# Antibody substitutions against a bacteriophage protein

The target, a bacteriophage protein: MAGNLVIVCRDQDADAFYELMQEYGSFQTRLSSTAWYLNMNVVPESLQDEILERLGRYTTVYIFEATSVTYNTIDSNAAETLGTLFGE

The starting antibody Fv, each chain numbered sequentially: VH: EVQLVQSGAEVKKPGASVKVSCKASGYTFTRFRMHWVRQAPGQGLEWIGGISLVTNIPYYRRKFQGRVTMTADTSTSTVYMELSSLRSEDTAVYYCARLAKIGGRYIQAFAYWGQGTLVTVSS VL: DVQVTQSPSSLSASVGDRVTITCRSSQSSNKEFGRNLLSWYLHKPGKAPQLLIYDDSDRLSGVPDRFSGSGSGTDFTLTISSLQPEDFATYYCLQVVFTTATFGQGTKVEIK

Modelled complex:
Amino acid sequence: MAGNLVIVCRDQDADAFYELMQEYGSFQTRLSSTAWYLNMNVVPESLQDEILERLGRYTTVYIFEATSVTYNTIDSNAAETLGTLFGE
Amino acid sequence: EVQLVQSGAEVKKPGASVKVSCKASGYTFTRFRMHWVRQAPGQGLEWIGGISLVTNIPYYRRKFQGRVTMTADTSTSTVYMELSSLRSEDTAVYYCARLAKIGGRYIQAFAYWGQGTLVTVSS
Amino acid sequence: DVQVTQSPSSLSASVGDRVTITCRSSQSSNKEFGRNLLSWYLHKPGKAPQLLIYDDSDRLSGVPDRFSGSGSGTDFTLTISSLQPEDFATYYCLQVVFTTATFGQGTKVEIK
């Protein structure tokens, strides 16, 4: 029942997803130009529907539900977010 | 069948607040945004804002920022729109509306509307 | 931000006439992604608006085939091929862009 999600889009949608993910504030961090970690207690299918309603129904999006994380990064924001929200 | 049933007409004085309700049935309430649209006498349709029941995040048209609050009660499948600091130009019919879903996909068009709630602001 | 301009603001026509209403948006529609698509509504006093056309040009099931939508990108047209007495109403276009819905100003269709 973890609210730990990884959201992936195509390169052409990166700017739109960046703007959308900003609405989730400190519950998200950008992992790459096209990938985000999101801590949100939602059913993944419902979040997908919300994203498609916002960005267009043929927008490519992948949502992975994660049960654990292992990482190595120099990105201090990503490390802090994962450590704080996933590390409970 | 999707139904949106709104609360009854309201008469208010300038400076007061009004809270209009919209009760939804016939679909999974938490999977759709609810939107609010108004029409003042002699004017066109004007979108006020909406609220996502998935994320519980409201969005308001800029001119209503600071005066409008949209909330929901999932136990009763009801959305509320509260407009404060009422002016005479807020006299309008207020509608709740939901987007279409056709072929299992969201369509960026309002297929379902409430019956409308007349709000009259007069001294 | 998004500007949607509808014309004309009113028109008078007889039953049987072909009626054309245009809508122009500052934001392009994109059918490939199903994004920013335009819709058309009929609105009569005392009734809720009624959806006619969605996705720029698709007629909603149950809407008479005399109603057609056309256009792409930023320019859109609603056509009523043979106006009927029940078509006397105000018509609106709508575009939803990201979180914001913007209506055109409306076109009042009056019978001569």

All structures and outcomes here are computed rather than measured, and real binding may differ.

## Trial 1

Problem: The starting design is the first working design, and its contacts cannot be reliably modelled. What is glutamate in place of heavy-chain Ile57 likely to do to binding?

Solution: Likely diminish it. This CDR-H2 substitution trades a hydrophobic side chain for a charged one, but no dependable structure shows why that matters. Isoleucine stays.

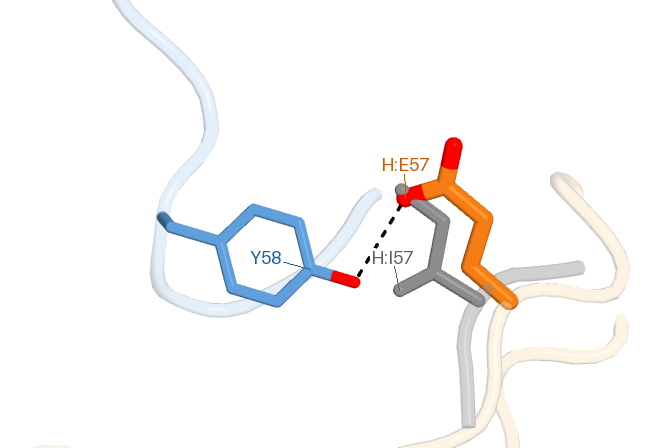
Overlay of glutamate (new, orange) in place of heavy-chain Ile57 (old, gray), with target Tyr58 (blue). These views use one predicted model apiece and draw its polar contacts as dashes; the description keeps to bonds found in a majority of the models.

## Trial 2

Problem: Rate methionine in place of light-chain Glu32, in CDR-L1: helps, hurts, or neutral?

Solution: Hurts, the prediction says. The loop loses a negative charge, though its partners, if any, are unknown. Glutamate remains.

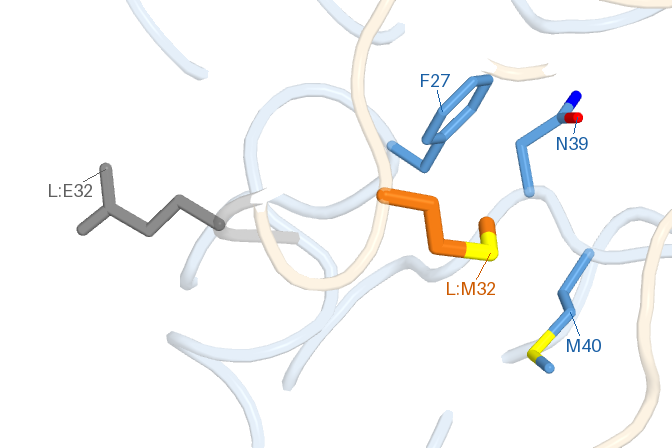
Methionine overlaid on light-chain Glu32, with target Phe27, Asn39 and Met40.

## Trial 3

Problem: Does tyrosine in place of light-chain Phe98, in CDR-L3, leave binding unchanged?

Solution: No, predicted binding goes down. The ring gains only a hydroxyl, in surroundings too uncertain to explain the loss. Phenylalanine stays.

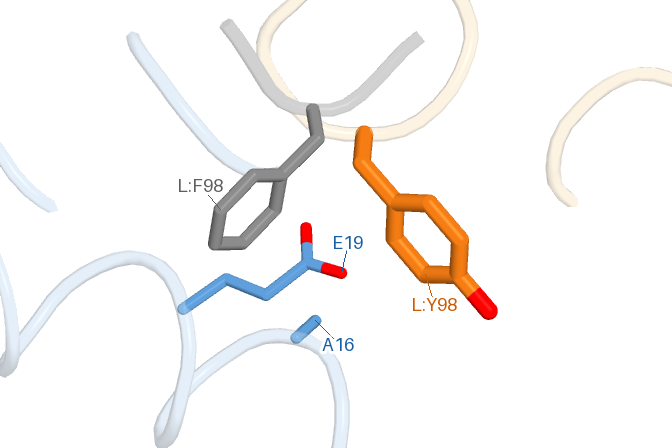
Tyrosine overlaid on light-chain Phe98, with target Ala16 and Glu19.

## Trial 4

Problem: What is lysine in place of heavy-chain Tyr106, in CDR-H3, likely to do to binding?

Solution: Likely weaken it. Losing the ring may remove a packing surface, although the pose remains unresolved. Tyrosine is kept.

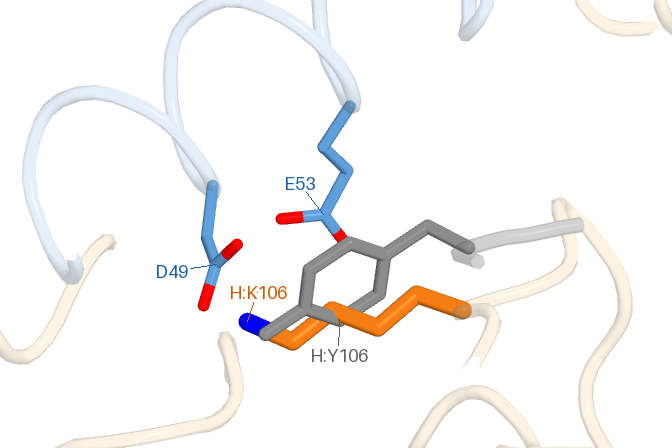
Lysine in place of heavy-chain Tyr106, with target Asp49 and Glu53.

## Trial 5

Problem: Rate glutamate in place of heavy-chain Arg33, in CDR-H1: helps, hurts, or neutral?

Solution: Hurts predicted binding. The charge reverses, with no trustworthy contacts to interpret, and the substitution is dropped.

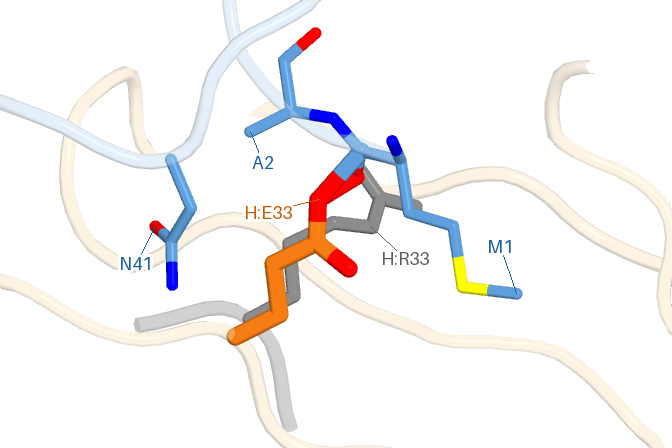
Glutamate overlaid on heavy-chain Arg33, with target Met1, Ala2 and Asn41.

## Trial 6

Problem: Does glutamine in place of light-chain Gly34 leave binding unchanged?

Solution: No, modelled binding falls. Contacts remain uncertain, but CDR-L1 may need the backbone freedom of glycine, which stays.

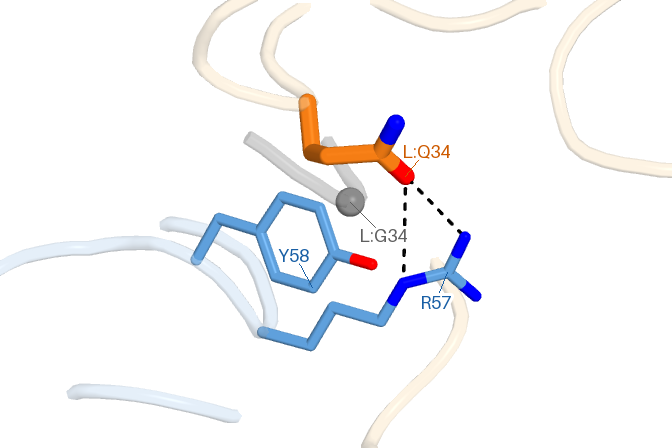
Glutamine in place of light-chain Gly34, with target Arg57 and Tyr58.

## Trial 7

Problem: What is glutamine in place of light-chain Arg35, in CDR-L1, likely to do to binding?

Solution: Likely reduce it. Arginine's charge or reach may matter, though no reliable pose confirms this. Arginine remains.

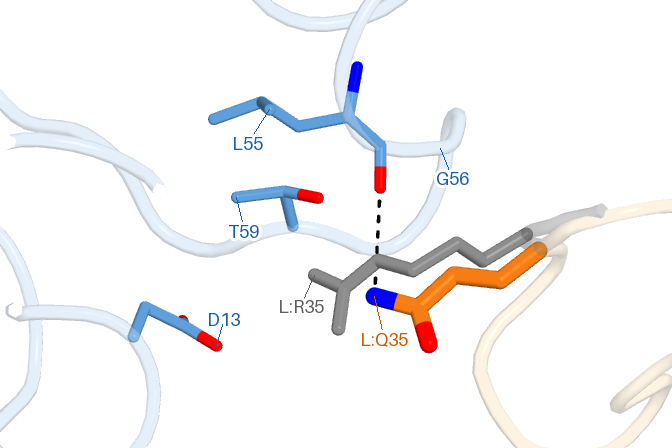
Glutamine in place of light-chain Arg35, with target Asp13, Leu55 and Thr59.

## Trial 8

Problem: Rate arginine in place of light-chain Glu32: helps, hurts, or neutral?

Solution: Hurts, as computed. The placement is still unclear, but both replacements tried here remove a possibly useful negative charge. Glutamate stays.

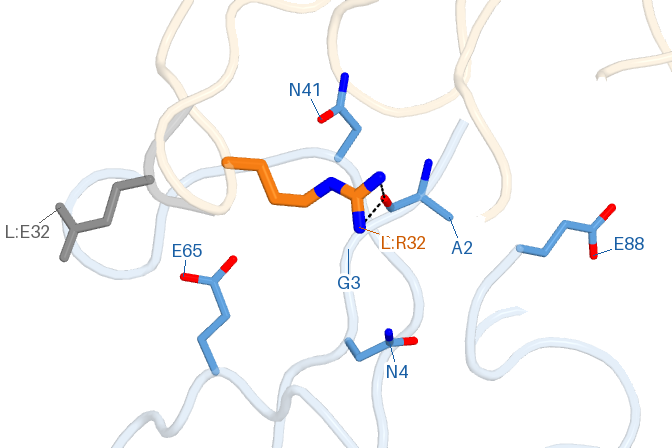
Arginine overlaid on light-chain Glu32, with target Asn4, Glu65 and Glu88.

## Trial 9

Problem: Does alanine in place of light-chain Leu37 leave binding unchanged?

Solution: No, expected binding drops. Leucine's bulk might support CDR-L1, a guess without a settled structure. Leucine is retained.

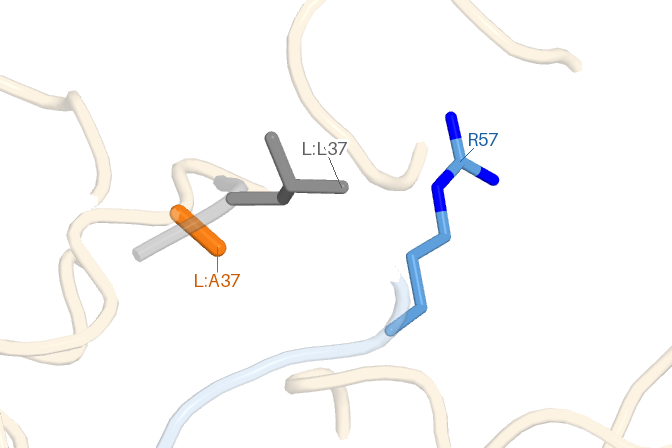
Alanine in place of light-chain Leu37, with target Arg57.

## Trial 10

Problem: What is lysine in place of heavy-chain Val54, in CDR-H2, likely to do to binding?

Solution: Likely diminish it. A long, charged side chain may fit poorly where a compact, nonpolar one sits, though its neighbours are undetermined. Valine stays.

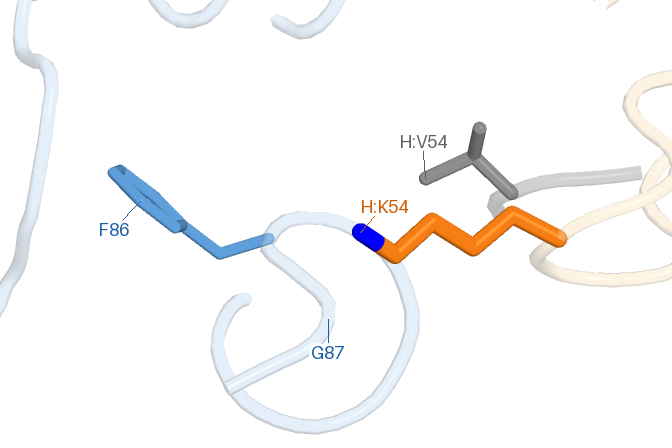
Lysine overlaid on heavy-chain Val54, with target Phe86 and Gly87.

## Trial 11

Problem: Rate glutamate in place of heavy-chain Gln108, in CDR-H3: helps, hurts, or neutral?

Solution: Hurts, by prediction. The shapes are similar, so the added charge or lost hydrogen-bond donor may be responsible; the uncertain pose cannot settle which. Glutamine remains.

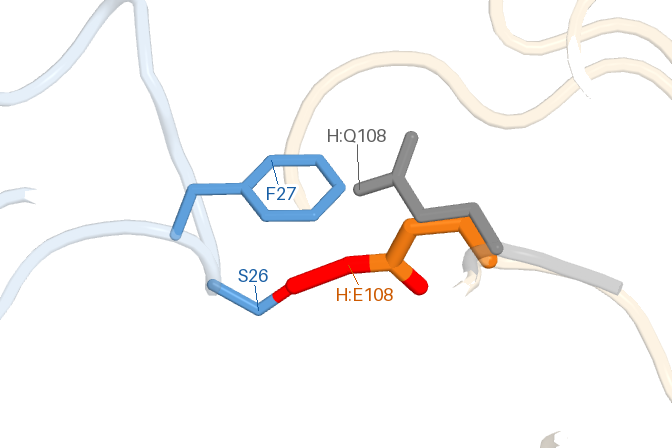
Glutamate overlaid on heavy-chain Gln108, with target Ser26 and Phe27.

## Trial 12

Problem: Does tyrosine in place of heavy-chain Arg105, in CDR-H3, leave binding unchanged?

Solution: No, predicted binding goes up. The antibody now adopts a well-defined pose, with the tyrosine resting against target Arg57 and Tyr58. A neutral ring plausibly suits this patch, where arginine would face another positive charge. Tyrosine joins the working design.

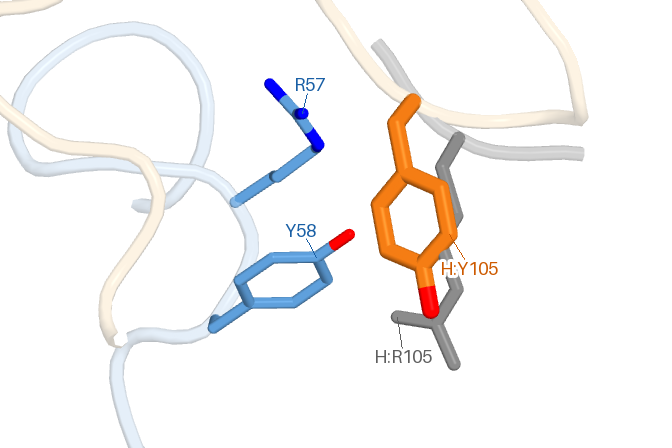
Tyrosine in place of heavy-chain Arg105, with target Arg57 and Tyr58.

## Trial 13

Problem: Light-chain Arg35 forms a salt bridge with target Asp13 and hydrogen bonds to target Thr59 and the Leu55 backbone. What is serine in its place likely to do to binding?

Solution: Likely weaken it. Serine only grazes target Leu55 and Gly56, apparently too short to replace those bonds and lacking the charge. Elsewhere, target Arg57 gains a backbone hydrogen bond with light-chain Gly34 but loses its packing against heavy-chain Ile107. Arginine stays.

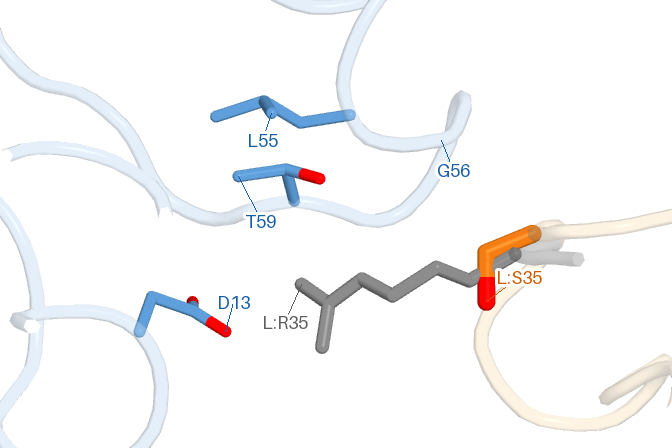
Serine in place of light-chain Arg35, with target Asp13, Leu55, Gly56 and Thr59.

## Trial 14

Problem: Light-chain Phe98 lies against target Ala16, Glu19 and Leu55. Rate tryptophan in its place: helps, hurts, or neutral?

Solution: About neutral, as modelled. Tryptophan keeps those contacts, reaches target Leu20 and hydrogen bonds to target Glu23. Heavy-chain Ile107, however, no longer rests on target Arg57, which may offset the gains. The working design keeps phenylalanine.

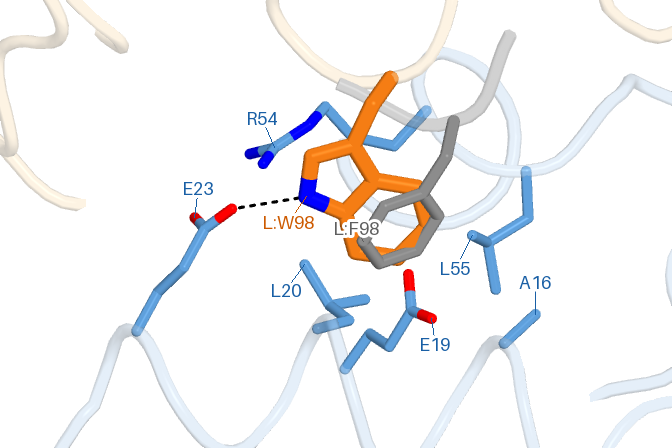
Tryptophan in place of light-chain Phe98, with target Ala16, Glu19, Leu20, Glu23 and Leu55.

## Trial 15

Problem: Heavy-chain Arg33 forms salt bridges with target Glu50 and Glu53, and presses against both Glu53 and the target's positively charged Arg54. Does asparagine in its place leave binding unchanged?

Solution: No, predicted binding rises greatly. Asparagine hydrogen bonds to target Glu50 and holds target Glu53 through packing and a backbone hydrogen bond. Heavy-chain Tyr59 gains contact with target Glu23 and Arg54, while light-chain Phe33 loses a backbone hydrogen bond with target Tyr58.

Relieving repulsion from target Arg54 probably outweighs the lost salt bridges. A neutral residue seems to suit this patch of mixed charges, where the glutamate of trial 5 would face two acids. Asparagine is carried forward.

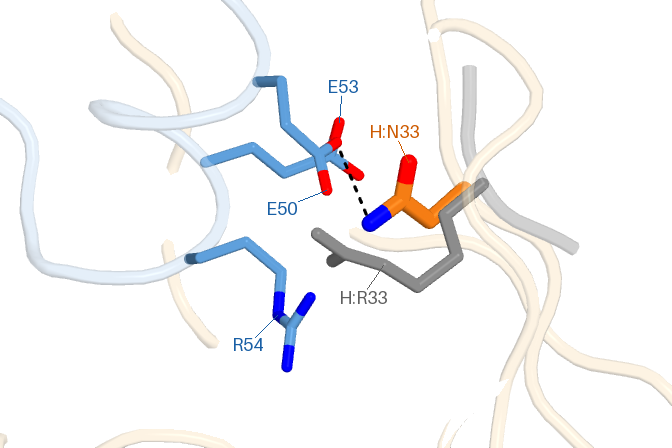
Asparagine in place of heavy-chain Arg33, with target Glu50, Glu53 and Arg54.

## Trial 16

Problem: Light-chain Phe98 now touches target Ala16 and Glu19. What is valine in its place likely to do to binding?

Solution: Likely enhance it. Valine nestles against target Glu19, Leu20 and Leu55, and its backbone hydrogen bonds to target Arg54. Light-chain Arg35 gains packing against target Ala16 and Leu55, though light-chain Thr99 loses its packing against target Arg54. The compact side chain may let both loops settle more snugly. Valine is adopted.

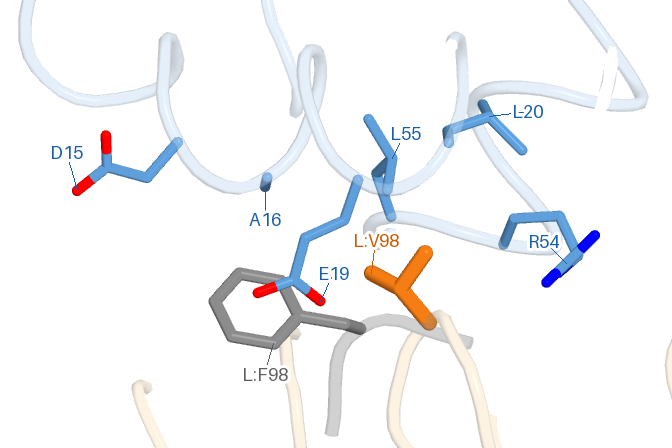
Valine in place of light-chain Phe98, with target Ala16, Glu19, Leu20, Arg54 and Leu55.

## Trial 17

Problem: Light-chain Val98 contacts target Glu19, Leu20, Arg54 and Leu55. Rate leucine in its place: helps, hurts, or neutral?

Solution: Hurts computed binding. Leucine keeps all those contacts except Leu20, and light-chain Arg35 comes away from target Ala16. Since tryptophan roughly matches phenylalanine, valine's advantage may lie in its branching near the backbone as well as its size. Valine stays.

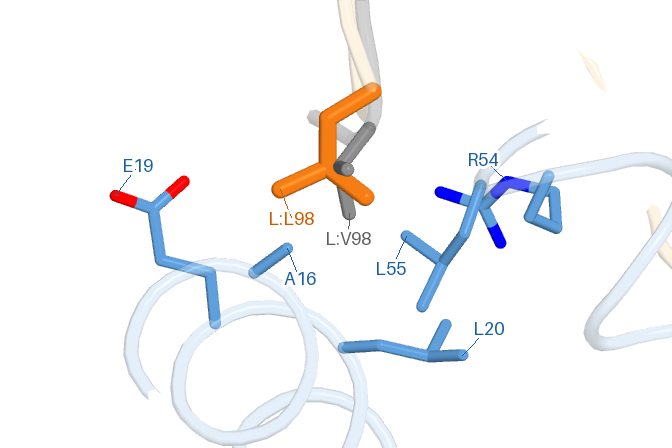
Leucine in place of light-chain Val98, with target Ala16, Glu19, Leu20, Arg54 and Leu55.

## Trial 18

Problem: Heavy-chain Tyr59, in CDR-H2, leans on target Arg54. Does glutamine in its place leave binding unchanged?

Solution: No, predicted binding falls sharply, and the antibody can no longer be placed reliably. The ring probably offers the arginine a broad surface that glutamine cannot supply. Tyrosine stays.

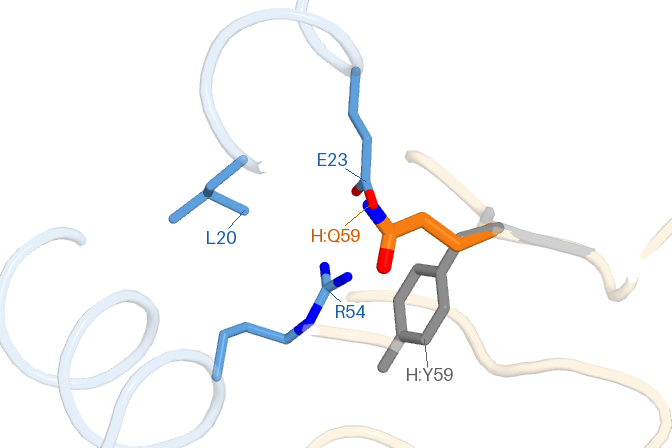
Glutamine overlaid on heavy-chain Tyr59 in the earlier pose, with target Leu20, Glu23 and Arg54.

## What the predictions favor

The best design, predicted to bind far better than the start, carries heavy-chain Asn33 and Tyr105 and light-chain Val98: VH: EVQLVQSGAEVKKPGASVKVSCKASGYTFTRFNMHWVRQAPGQGLEWIGGISLVTNIPYYRRKFQGRVTMTADTSTSTVYMELSSLRSEDTAVYYCARLAKIGGYYIQAFAYWGQGTLVTVSS VL: DVQVTQSPSSLSASVGDRVTITCRSSQSSNKEFGRNLLSWYLHKPGKAPQLLIYDDSDRLSGVPDRFSGSGSGTDFTLTISSLQPEDFATYYCLQVVVTTATFGQGTKVEIK

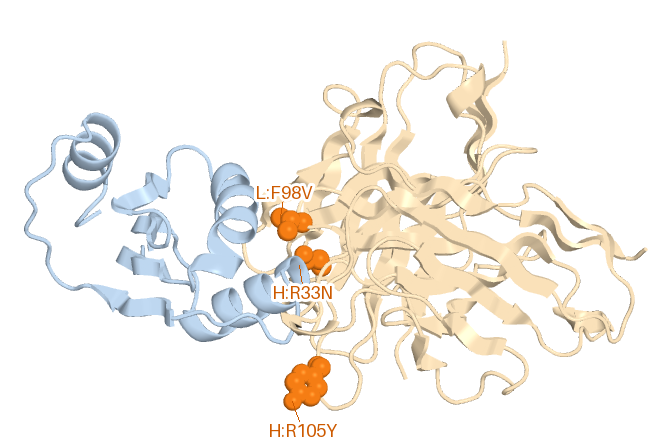
The final complex, with the target pale blue, the antibody pale orange and side chains differing from the start as orange spheres.

Around target Glu50, Glu53 and Arg54, the predictions favor a small, neutral hydrogen-bonding residue at heavy-chain 33 and an aromatic ring at heavy-chain 59. Beside target Arg57, they favor another ring at heavy-chain 105. They also prefer arginine at light-chain 35, reaching target Asp13, and compact, hydrophobic valine at light-chain 98, against target Leu20 and Leu55.

In the final model, heavy-chain Val54, Ile57 and Tyr106 add packing against target Glu50, Tyr24 and Glu53, respectively, and heavy-chain Gln108 hydrogen bonds to the backbone of target Arg54. Salt bridges from heavy-chain Arg31 to target Asp49 and from light-chain Asp55 to target Arg57 are present but untested.

The predictions argue against charge at heavy-chain 33, arginine at heavy-chain 105, shortening light-chain Arg35, and trading the heavy chain's packing residues for flexible polar or charged ones, above all at Tyr59.